# Shaping a nanobody against a RelE/ParE family toxin

The target is a RelE/ParE family toxin from a type II toxin-antitoxin system of an unclassified Bradyrhizobium.

Target sequence, possibly one domain of the protein: MMVEYAASARRDLEGIAAYYRIASGAEVAKLASEHLRHVIDLIAKNPRIGRVVAGRPQVRAFVVPNYPYKLFYRERDNATEILRIYHTSRRPF

Starting nanobody, the first working design: QVKLEESGGGSVQTGGSLRLTCAASGRTSSINAVGWFRQAPGKEREFVSGIILKGGIAGYADSVKGRFTISRDNAKNTVDLQMNSLKPEDTAIYYCAAAVILRGFRSEGNYDYWGQGTQVTVSS

A model of the two together, with the target as the first chain:
């Protein structure tokens, strides 16, 4: 399954990498980014792993293991589209 | 629940060395980072060193860089802080801390579990 990123999801990834770079250094930021990509690949291979978002029946959310983030995504005909990556304390739409 | 126990503290002269050990028990498979903090009398607790267990990525406070080394022993399920070239300014209670969620390792607020501390005293 191909992976596509919404513009907002790309900005979310960049913000997370920037946060870890400032808080803990470039190697920690790289580790976090690589972990996020690994989880996204897992979602693309098994798109039903996330829970359906209340009020948004085509959108699923998956809590990223070991990091304080939640991935929001939807299935398309030929791709998994990553919509947003929010901090777990943040409310979804 | 995770419990942390520090050992290896004590008294040494300036220039000496000590090795602190943080031993974890309980649900230790969920731990992703370990940090060392210290608190001198009348001062706020400060970051000393931390390690992200996956990949062994370590960080140090500027005041200890080059003198202290943090390391993980997977076989013993411990994290050690080797402290070399000790100075009187290093005198403090040293605390081990563990995090389940990786938020960074430099802030106290990033850690979920704390040990009771071990005294390190460096005399002139």
């Amino acid at each position: 399954m191909m992976v596509e990123y919404a513009a907002s999801a790309r900005r979310d990834l960049e913000g997370i990498a920037a946060y870890y770079r400032i808080a803990s250094g470039a190697e920690v930021a790289k580790l976090a980014s690589e972990h996020l990509r690994h989880v996204i690949d897992l979602i693309a291979k098994n798109p039903r792993i996330g829970r359906v978002v209340a009020g948004r029946p085509q959108v699923r959310a998956f809590v990223v293991p070991n990091y304080p983030y939640k991935l929001f995504y939807r299935e398309r005909d030929n791709a998994t589209e990553i919509l947003r990556i929010y901090h777990t304390s943040r409310r979804p739409f | 629940q995770v419990k942390l126990e520090e050992s290896g503290g004590g008294s040494v002269q300036t220039g000496g060395s000590l090795r602190l050990t943080c031993a974890a028990s309980g649900r230790t498979s969920s731990i992703n980072a370990v940090g060392w903090f210290r608190q001198a009398p009348g001062k706020e607790r400060e970051f000393v060193s931390g390690i992200i267990l996956k990949g062994g990525i370590a960080g140090y406070a500027d005041s200890v860089k080059g003198r202290f080394t943090i390391s993980r022993d997977n076989a013993k399920n411990t994290v050690d802080l080797q402290m070399n070239s000790l100075k009187p300014e290093d005198t403090a209670i040293y605390y081990c801390a563990a995090a389940v969620i990786l938020r960074g390792f430099r802030s106290e607020g990033n850690y979920d579990y704390w040990g009771q501390g071990t005294q390190v005293t460096v005399s002139s």

The target's site combines a helix-loop-helix stretch, from Tyr19 to His35, with a loop carrying Asn66, Tyr67 and Pro68. Numbering is sequential along each chain rather than by an antibody scheme. All replacements lie in the nanobody's recognition loops, CDR1 to CDR3. Every structure and outcome here is computed, not measured.

## Mutant 1

Isoleucine 57 to glutamate in CDR2 joins glycine 104 to alanine, phenylalanine 105 to tyrosine and arginine 106 to leucine in CDR3. The modelled interface deteriorates sharply. Ile57 originally rests against target Glu27 and Leu31, and Phe105 against target Val28. Added polarity may suit these contacts poorly, but without a reliable pose the cause stays open.

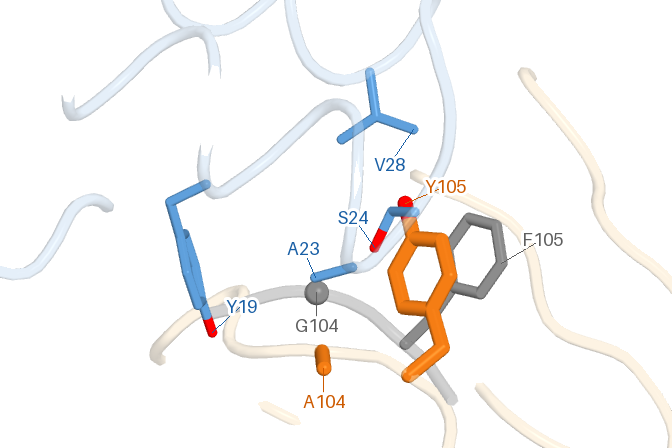
Phenylalanine 105 to tyrosine and glycine 104 to alanine, overlaid on the earlier pose, with old side chains gray, new ones orange and target Tyr19, Ala23, Ser24 and Val28 blue. These views use one predicted model apiece and draw its polar contacts as dashes; the discussion ignores those that don't recur across predictions.

## Mutant 2

Alanine 33 to valine, isoleucine 52 to leucine, lysine 54 to arginine and valine 100 to threonine span all three loops. Together they are predicted to weaken binding greatly. The original residues at most graze the target, and the mutant cannot be placed confidently, so contacts do not explain the loss.

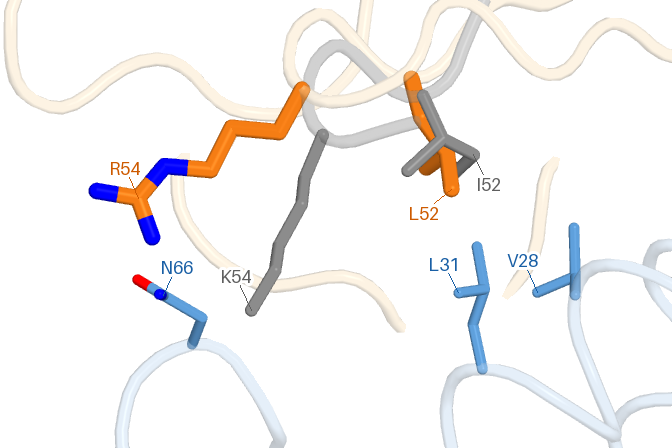
Isoleucine 52 to leucine and lysine 54 to arginine, with target Val28, Leu31 and Asn66.

## Mutant 3

With arginine 106 to phenylalanine in CDR3, the modelled interface improves. Arginine only brushes target Ala23, whereas phenylalanine lies against target Ile22, Ala23 and Ser24. Binder residues 105 and 106 also gain main-chain hydrogen bonds with the backbone of that alanine. The ring probably covers the helix end and settles the loop against it. This becomes the working design.

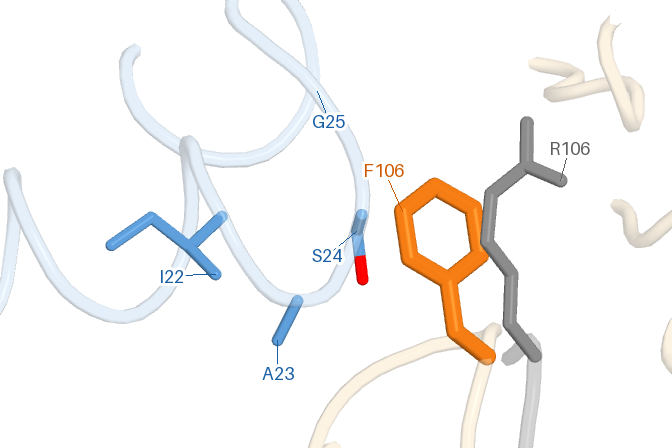
Arginine 106 to phenylalanine, with target Ile22 through Gly25.

## Mutant 4

Asparagine 32 to phenylalanine in CDR1 leaves predicted binding about the same. A hydrogen bond to target Asn66 disappears, while the ring reaches target Tyr67 and binder Leu102 gains contact with target Tyr20. The packing may simply offset the lost bond. The working design is unchanged.

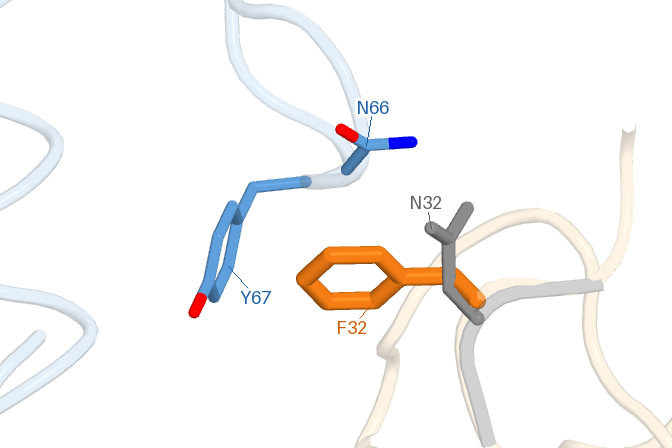
Asparagine 32 to phenylalanine, with target Asn66 and Tyr67.

## Mutant 5

This mutant combines isoleucine 57 to threonine, valine 100 to isoleucine, glycine 104 to leucine and phenylalanine 106 to histidine. The modelled interface deteriorates severely, leaving no dependable pose. Leucine may crowd target Tyr20, Ala23 and Ser24, which glycine skims, and histidine may cover the helix end less well.

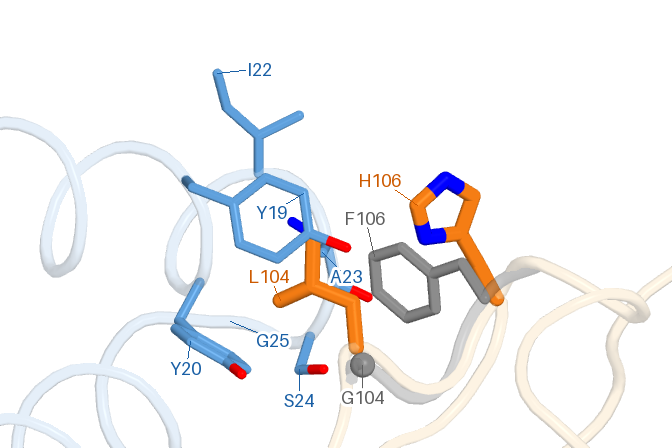
Phenylalanine 106 to histidine and glycine 104 to leucine, overlaid on the earlier pose near target Tyr20, Ala23 and Ser24.

## Mutant 6

Isoleucine 57 to threonine with phenylalanine 105 to leucine is predicted to strengthen binding. Thr57 stays against target Glu27 but exchanges target Leu31 for Val28. Leu105 keeps the backbone hydrogen bonds with target Ala23 and Ser24 while giving up the ring's contact with Val28. Smaller side chains may let both loops fit more comfortably, though neither replacement is tested alone. Both enter the working design.

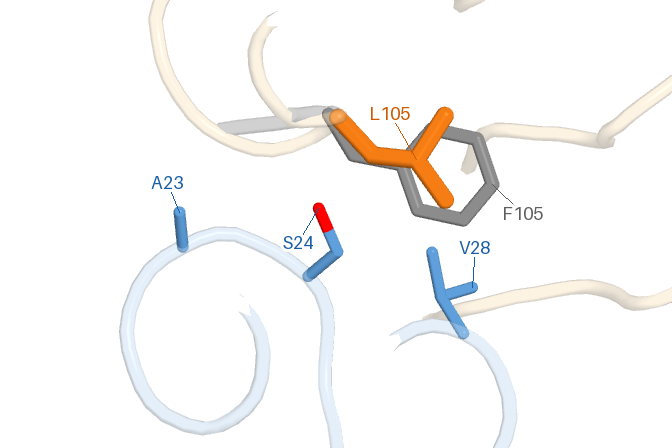
Phenylalanine 105 to leucine, with target Ala23, Ser24 and Val28.

## Mutant 7

After valine 100 to glutamate in CDR3, the modelled interface is essentially unchanged. Either residue only grazes target Asn66, which may explain why a charge is tolerated. The working design keeps valine.

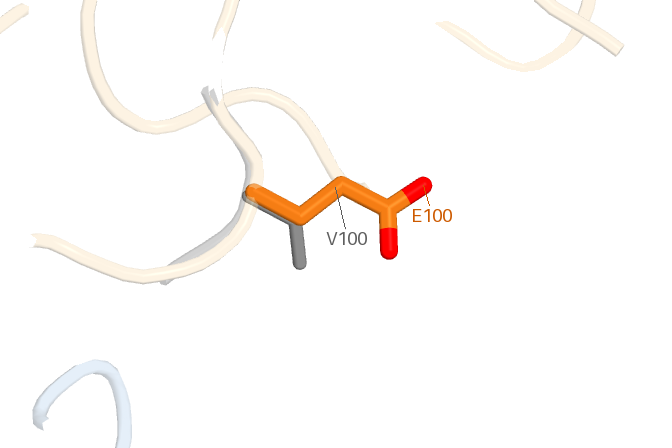
Valine 100 to glutamate, with no target residue near enough to draw.

## Mutant 8

Asparagine 32 to phenylalanine, alanine 58 to proline, isoleucine 101 to arginine and phenylalanine 106 to arginine are together predicted to weaken binding greatly. No trustworthy pose emerges. The mutant gives up the favorable ring at 106 and puts a charge where Ile101 meets target Asn66, Tyr67 and Pro68. Either could contribute, as could proline's constraint on CDR2.

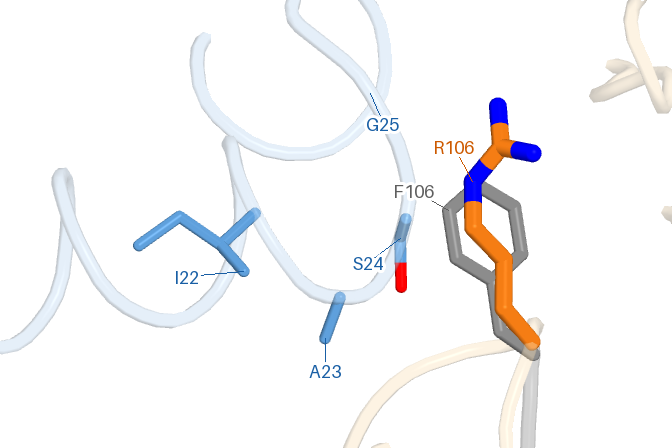
Phenylalanine 106 to arginine, with target Ile22 through Gly25.

## Mutant 9

CDR3 receives valine 100 to tryptophan, isoleucine 101 to leucine, arginine 103 to histidine and phenylalanine 106 to valine. The modelled interface deteriorates markedly, and the pose becomes uncertain. Binder Ile101 and Arg103 both lean on target Pro68 in the working design, so reshaping them may spoil that fit. Valine may also be too small to replace the ring.

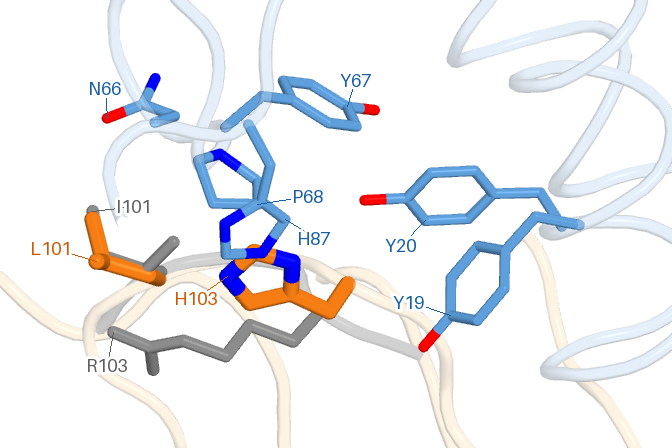
Arginine 103 to histidine and isoleucine 101 to leucine, overlaid on the earlier pose near target Tyr19, Tyr67 and Pro68.

## Mutant 10

Asparagine 32 to serine accompanies valine 100 to aspartate, leucine 102 to arginine and glycine 104 to isoleucine. Predicted binding weakens drastically. Binder Leu102 normally bridges the site, with backbone hydrogen bonds to target Tyr20 and Asn66 and packing against target Tyr67. Disturbing this bridge is a plausible cause, but there is no credible pose to inspect.

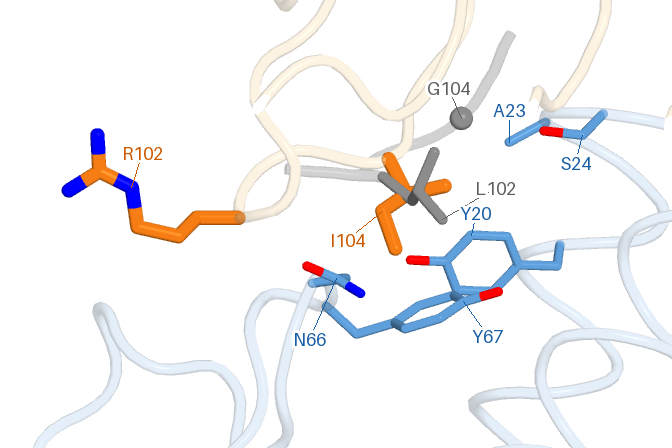
Leucine 102 to arginine and glycine 104 to isoleucine, overlaid on the earlier pose near target Tyr20, Ser24 and Tyr67.

## Mutant 11

With threonine 57 to valine and leucine 105 to glutamate, the modelled interface deteriorates steeply, and the nanobody has no settled placement. Valine removes a hydroxyl beside target Glu27, while glutamate brings charge to a position held against target Ser24. Burying that charge seems the likelier penalty, although the effects are not separated.

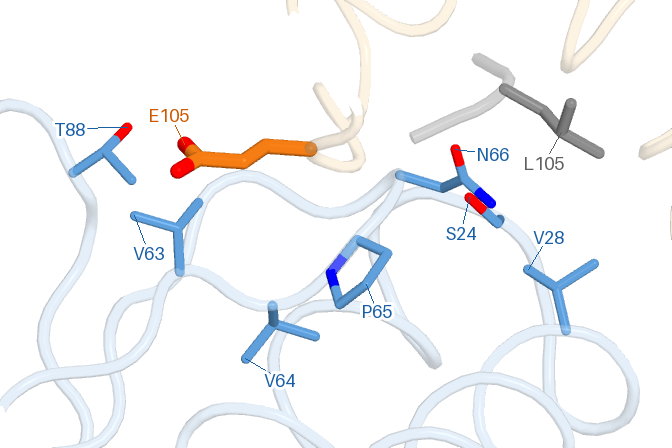
Leucine 105 to glutamate, overlaid on the earlier pose with target Ser24, Val28 and Asn66.

## Mutant 12

Leucine 102 to arginine, alone in CDR3, is predicted to weaken binding greatly. The mutant's pose is unreliable, but a long, charged side chain probably cannot reproduce leucine's compact fit against target Tyr67. This replacement could by itself account for the loss in mutant 10.

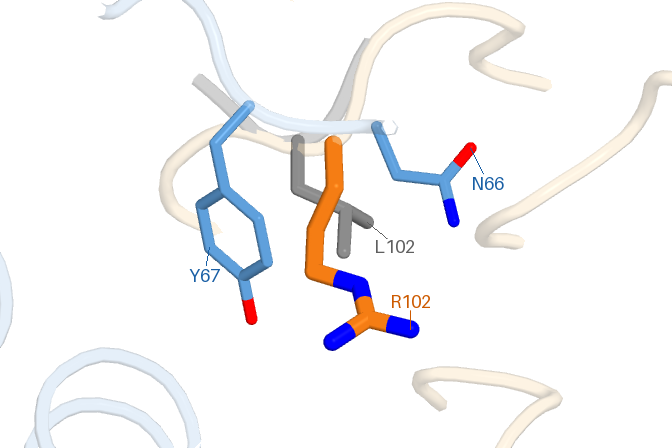
Leucine 102 to arginine, overlaid on the earlier pose beside target Asn66 and Tyr67.

## Mutant 13

The replacements are asparagine 32 to threonine, isoleucine 52 to valine, threonine 57 to glutamate and arginine 103 to serine. The modelled interface deteriorates. Val52 preserves packing against target Val28 and Leu31, but Thr32 loses the hydrogen bond to target Asn66. Ser103 keeps the backbone bond with target Tyr19 yet no longer reaches target Pro68. Glu57 lies against target Glu27, where like charges may repel.

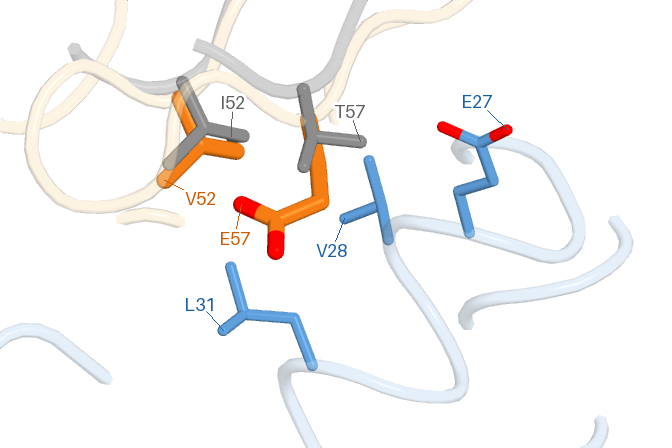
Threonine 57 to glutamate and isoleucine 52 to valine, with target Glu27, Val28 and Leu31.

## Mutant 14

Leucine 102 to asparagine brings a large predicted weakening of binding, with no convincing pose. Asparagine is near leucine in size but polar. Taken with the arginine result, this suggests that target Tyr67 needs a hydrophobic partner here.

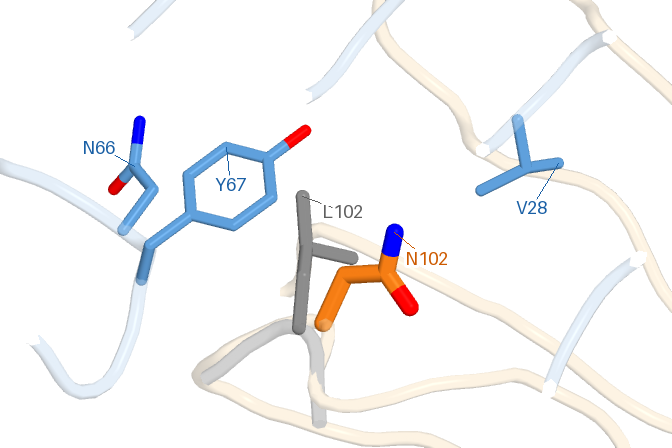
Leucine 102 to asparagine, overlaid on the earlier pose with target Val28, Asn66 and Tyr67.

## Mutant 15

Asparagine 32 to phenylalanine, alanine 33 to valine, lysine 54 to arginine and valine 100 to glutamate come together, and the modelled interface improves. Phe32 again trades a hydrogen bond with target Asn66 for contact with target Tyr67, and binder Leu102 again reaches target Tyr20. Now, however, target Asn66 gains a hydrogen bond from binder Arg54 and a backbone hydrogen bond with binder Glu100. Val33 makes no lasting target contact.

Phe32 and Glu100 were each neutral in earlier designs, so the gain may come from adding packing while keeping the target's asparagine bonded. All four replacements enter the working design.

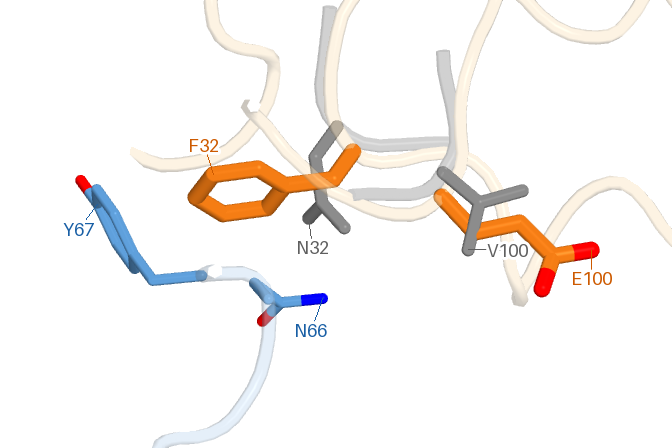
Asparagine 32 to phenylalanine and valine 100 to glutamate, with target Asn66 and Tyr67.

## Mutant 16

In CDR2, isoleucine 52 to arginine and threonine 57 to aspartate are predicted to weaken binding severely. Arg52 gains a hydrogen bond to target Tyr67, but both positions lose target Val28, and binder Leu102 loses its packing against target Tyr20. Asp57 also leaves target Glu27, perhaps through repulsion. The charged pair appears ill suited to this largely nonpolar helix face.

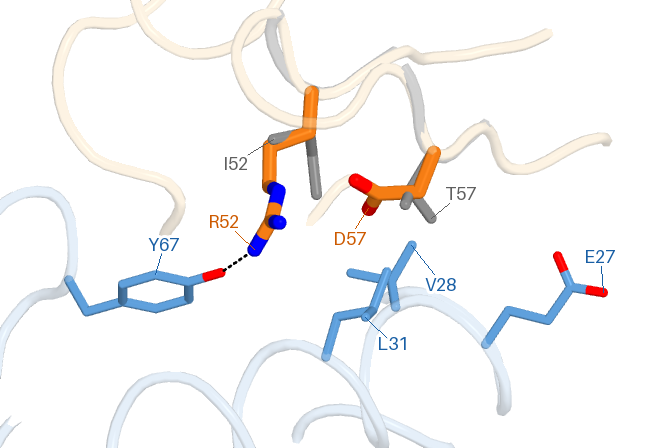
Threonine 57 to aspartate and isoleucine 52 to arginine, with target Glu27, Val28, Leu31 and Tyr67.

## Mutant 17

Arginine 54 to tyrosine joins isoleucine 101 to threonine, arginine 103 to asparagine and phenylalanine 106 to tryptophan. The modelled interface deteriorates greatly. The replaced residues engage both the target's Asn66 loop and its helix end around Ala23. With no secure pose, the loss cannot be assigned among them.

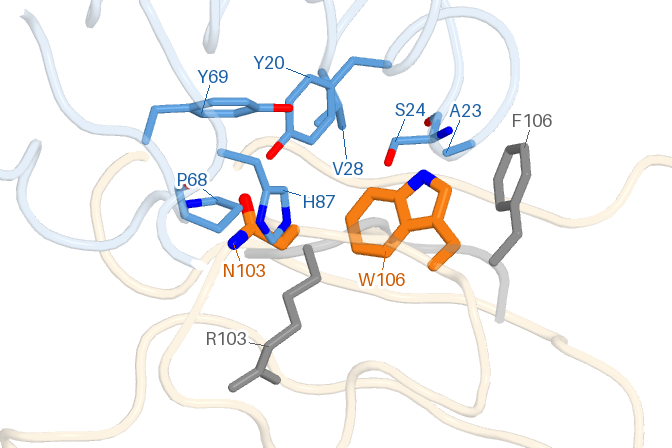
Phenylalanine 106 to tryptophan and arginine 103 to asparagine, overlaid on the earlier pose with target Tyr20, Ala23 and Pro68.

## Mutant 18

Leucine 105 to lysine in CDR3 is predicted to weaken binding sharply, leaving the pose unresolved. In the working design, leucine nestles against target Ser24 and Val28. Lysine probably pays heavily for shedding water there, as glutamate may in mutant 11.

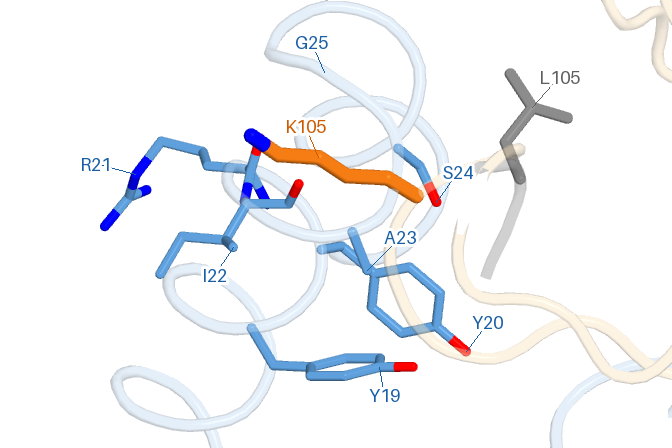
Leucine 105 to lysine, overlaid on the earlier pose with target Tyr19 through Gly25.

## What this target wants from a binder

The best design is mutant 15, which also carries the replacements of mutants 3 and 6. Its interface is modelled with confidence and is far better than that of the starting design.

Final sequence: QVKLEESGGGSVQTGGSLRLTCAASGRTSSIFVVGWFRQAPGKEREFVSGIILRGGTAGYADSVKGRFTISRDNAKNTVDLQMNSLKPEDTAIYYCAAAEILRGLFSEGNYDYWGQGTQVTVSS

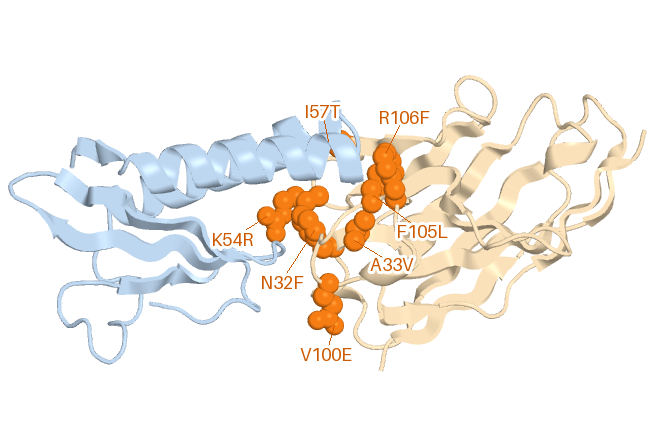
The final complex, with the target pale blue, the binder pale orange and side chains that differ from the start as orange spheres.

The predictions favor a largely hydrophobic CDR3 tip that joins the two halves of the site through packing and backbone hydrogen bonds. Single replacements give the clearest support to binder Leu102 against target Tyr20 and Tyr67, Leu105 against target Ser24 and Val28, and Phe106 over the target's helix end. Binder Ile101 and the long side chain of Arg103 cover target Pro68, though neither is tested alone.

Around this core, the favored design sets nonpolar Ile52 and small, neutral Thr57 against the target helix bearing Val28. Binder Phe32, Arg54 and Glu100, supported only as a group, supply an aromatic surface and hydrogen bonds around target Asn66.

The predictions argue against polar or charged side chains at binder position 102 and charge at 105. With less certainty, because these appear only in combinations, they also disfavor arginine at 52, acidic residues at 57 and anything larger than glycine at 104.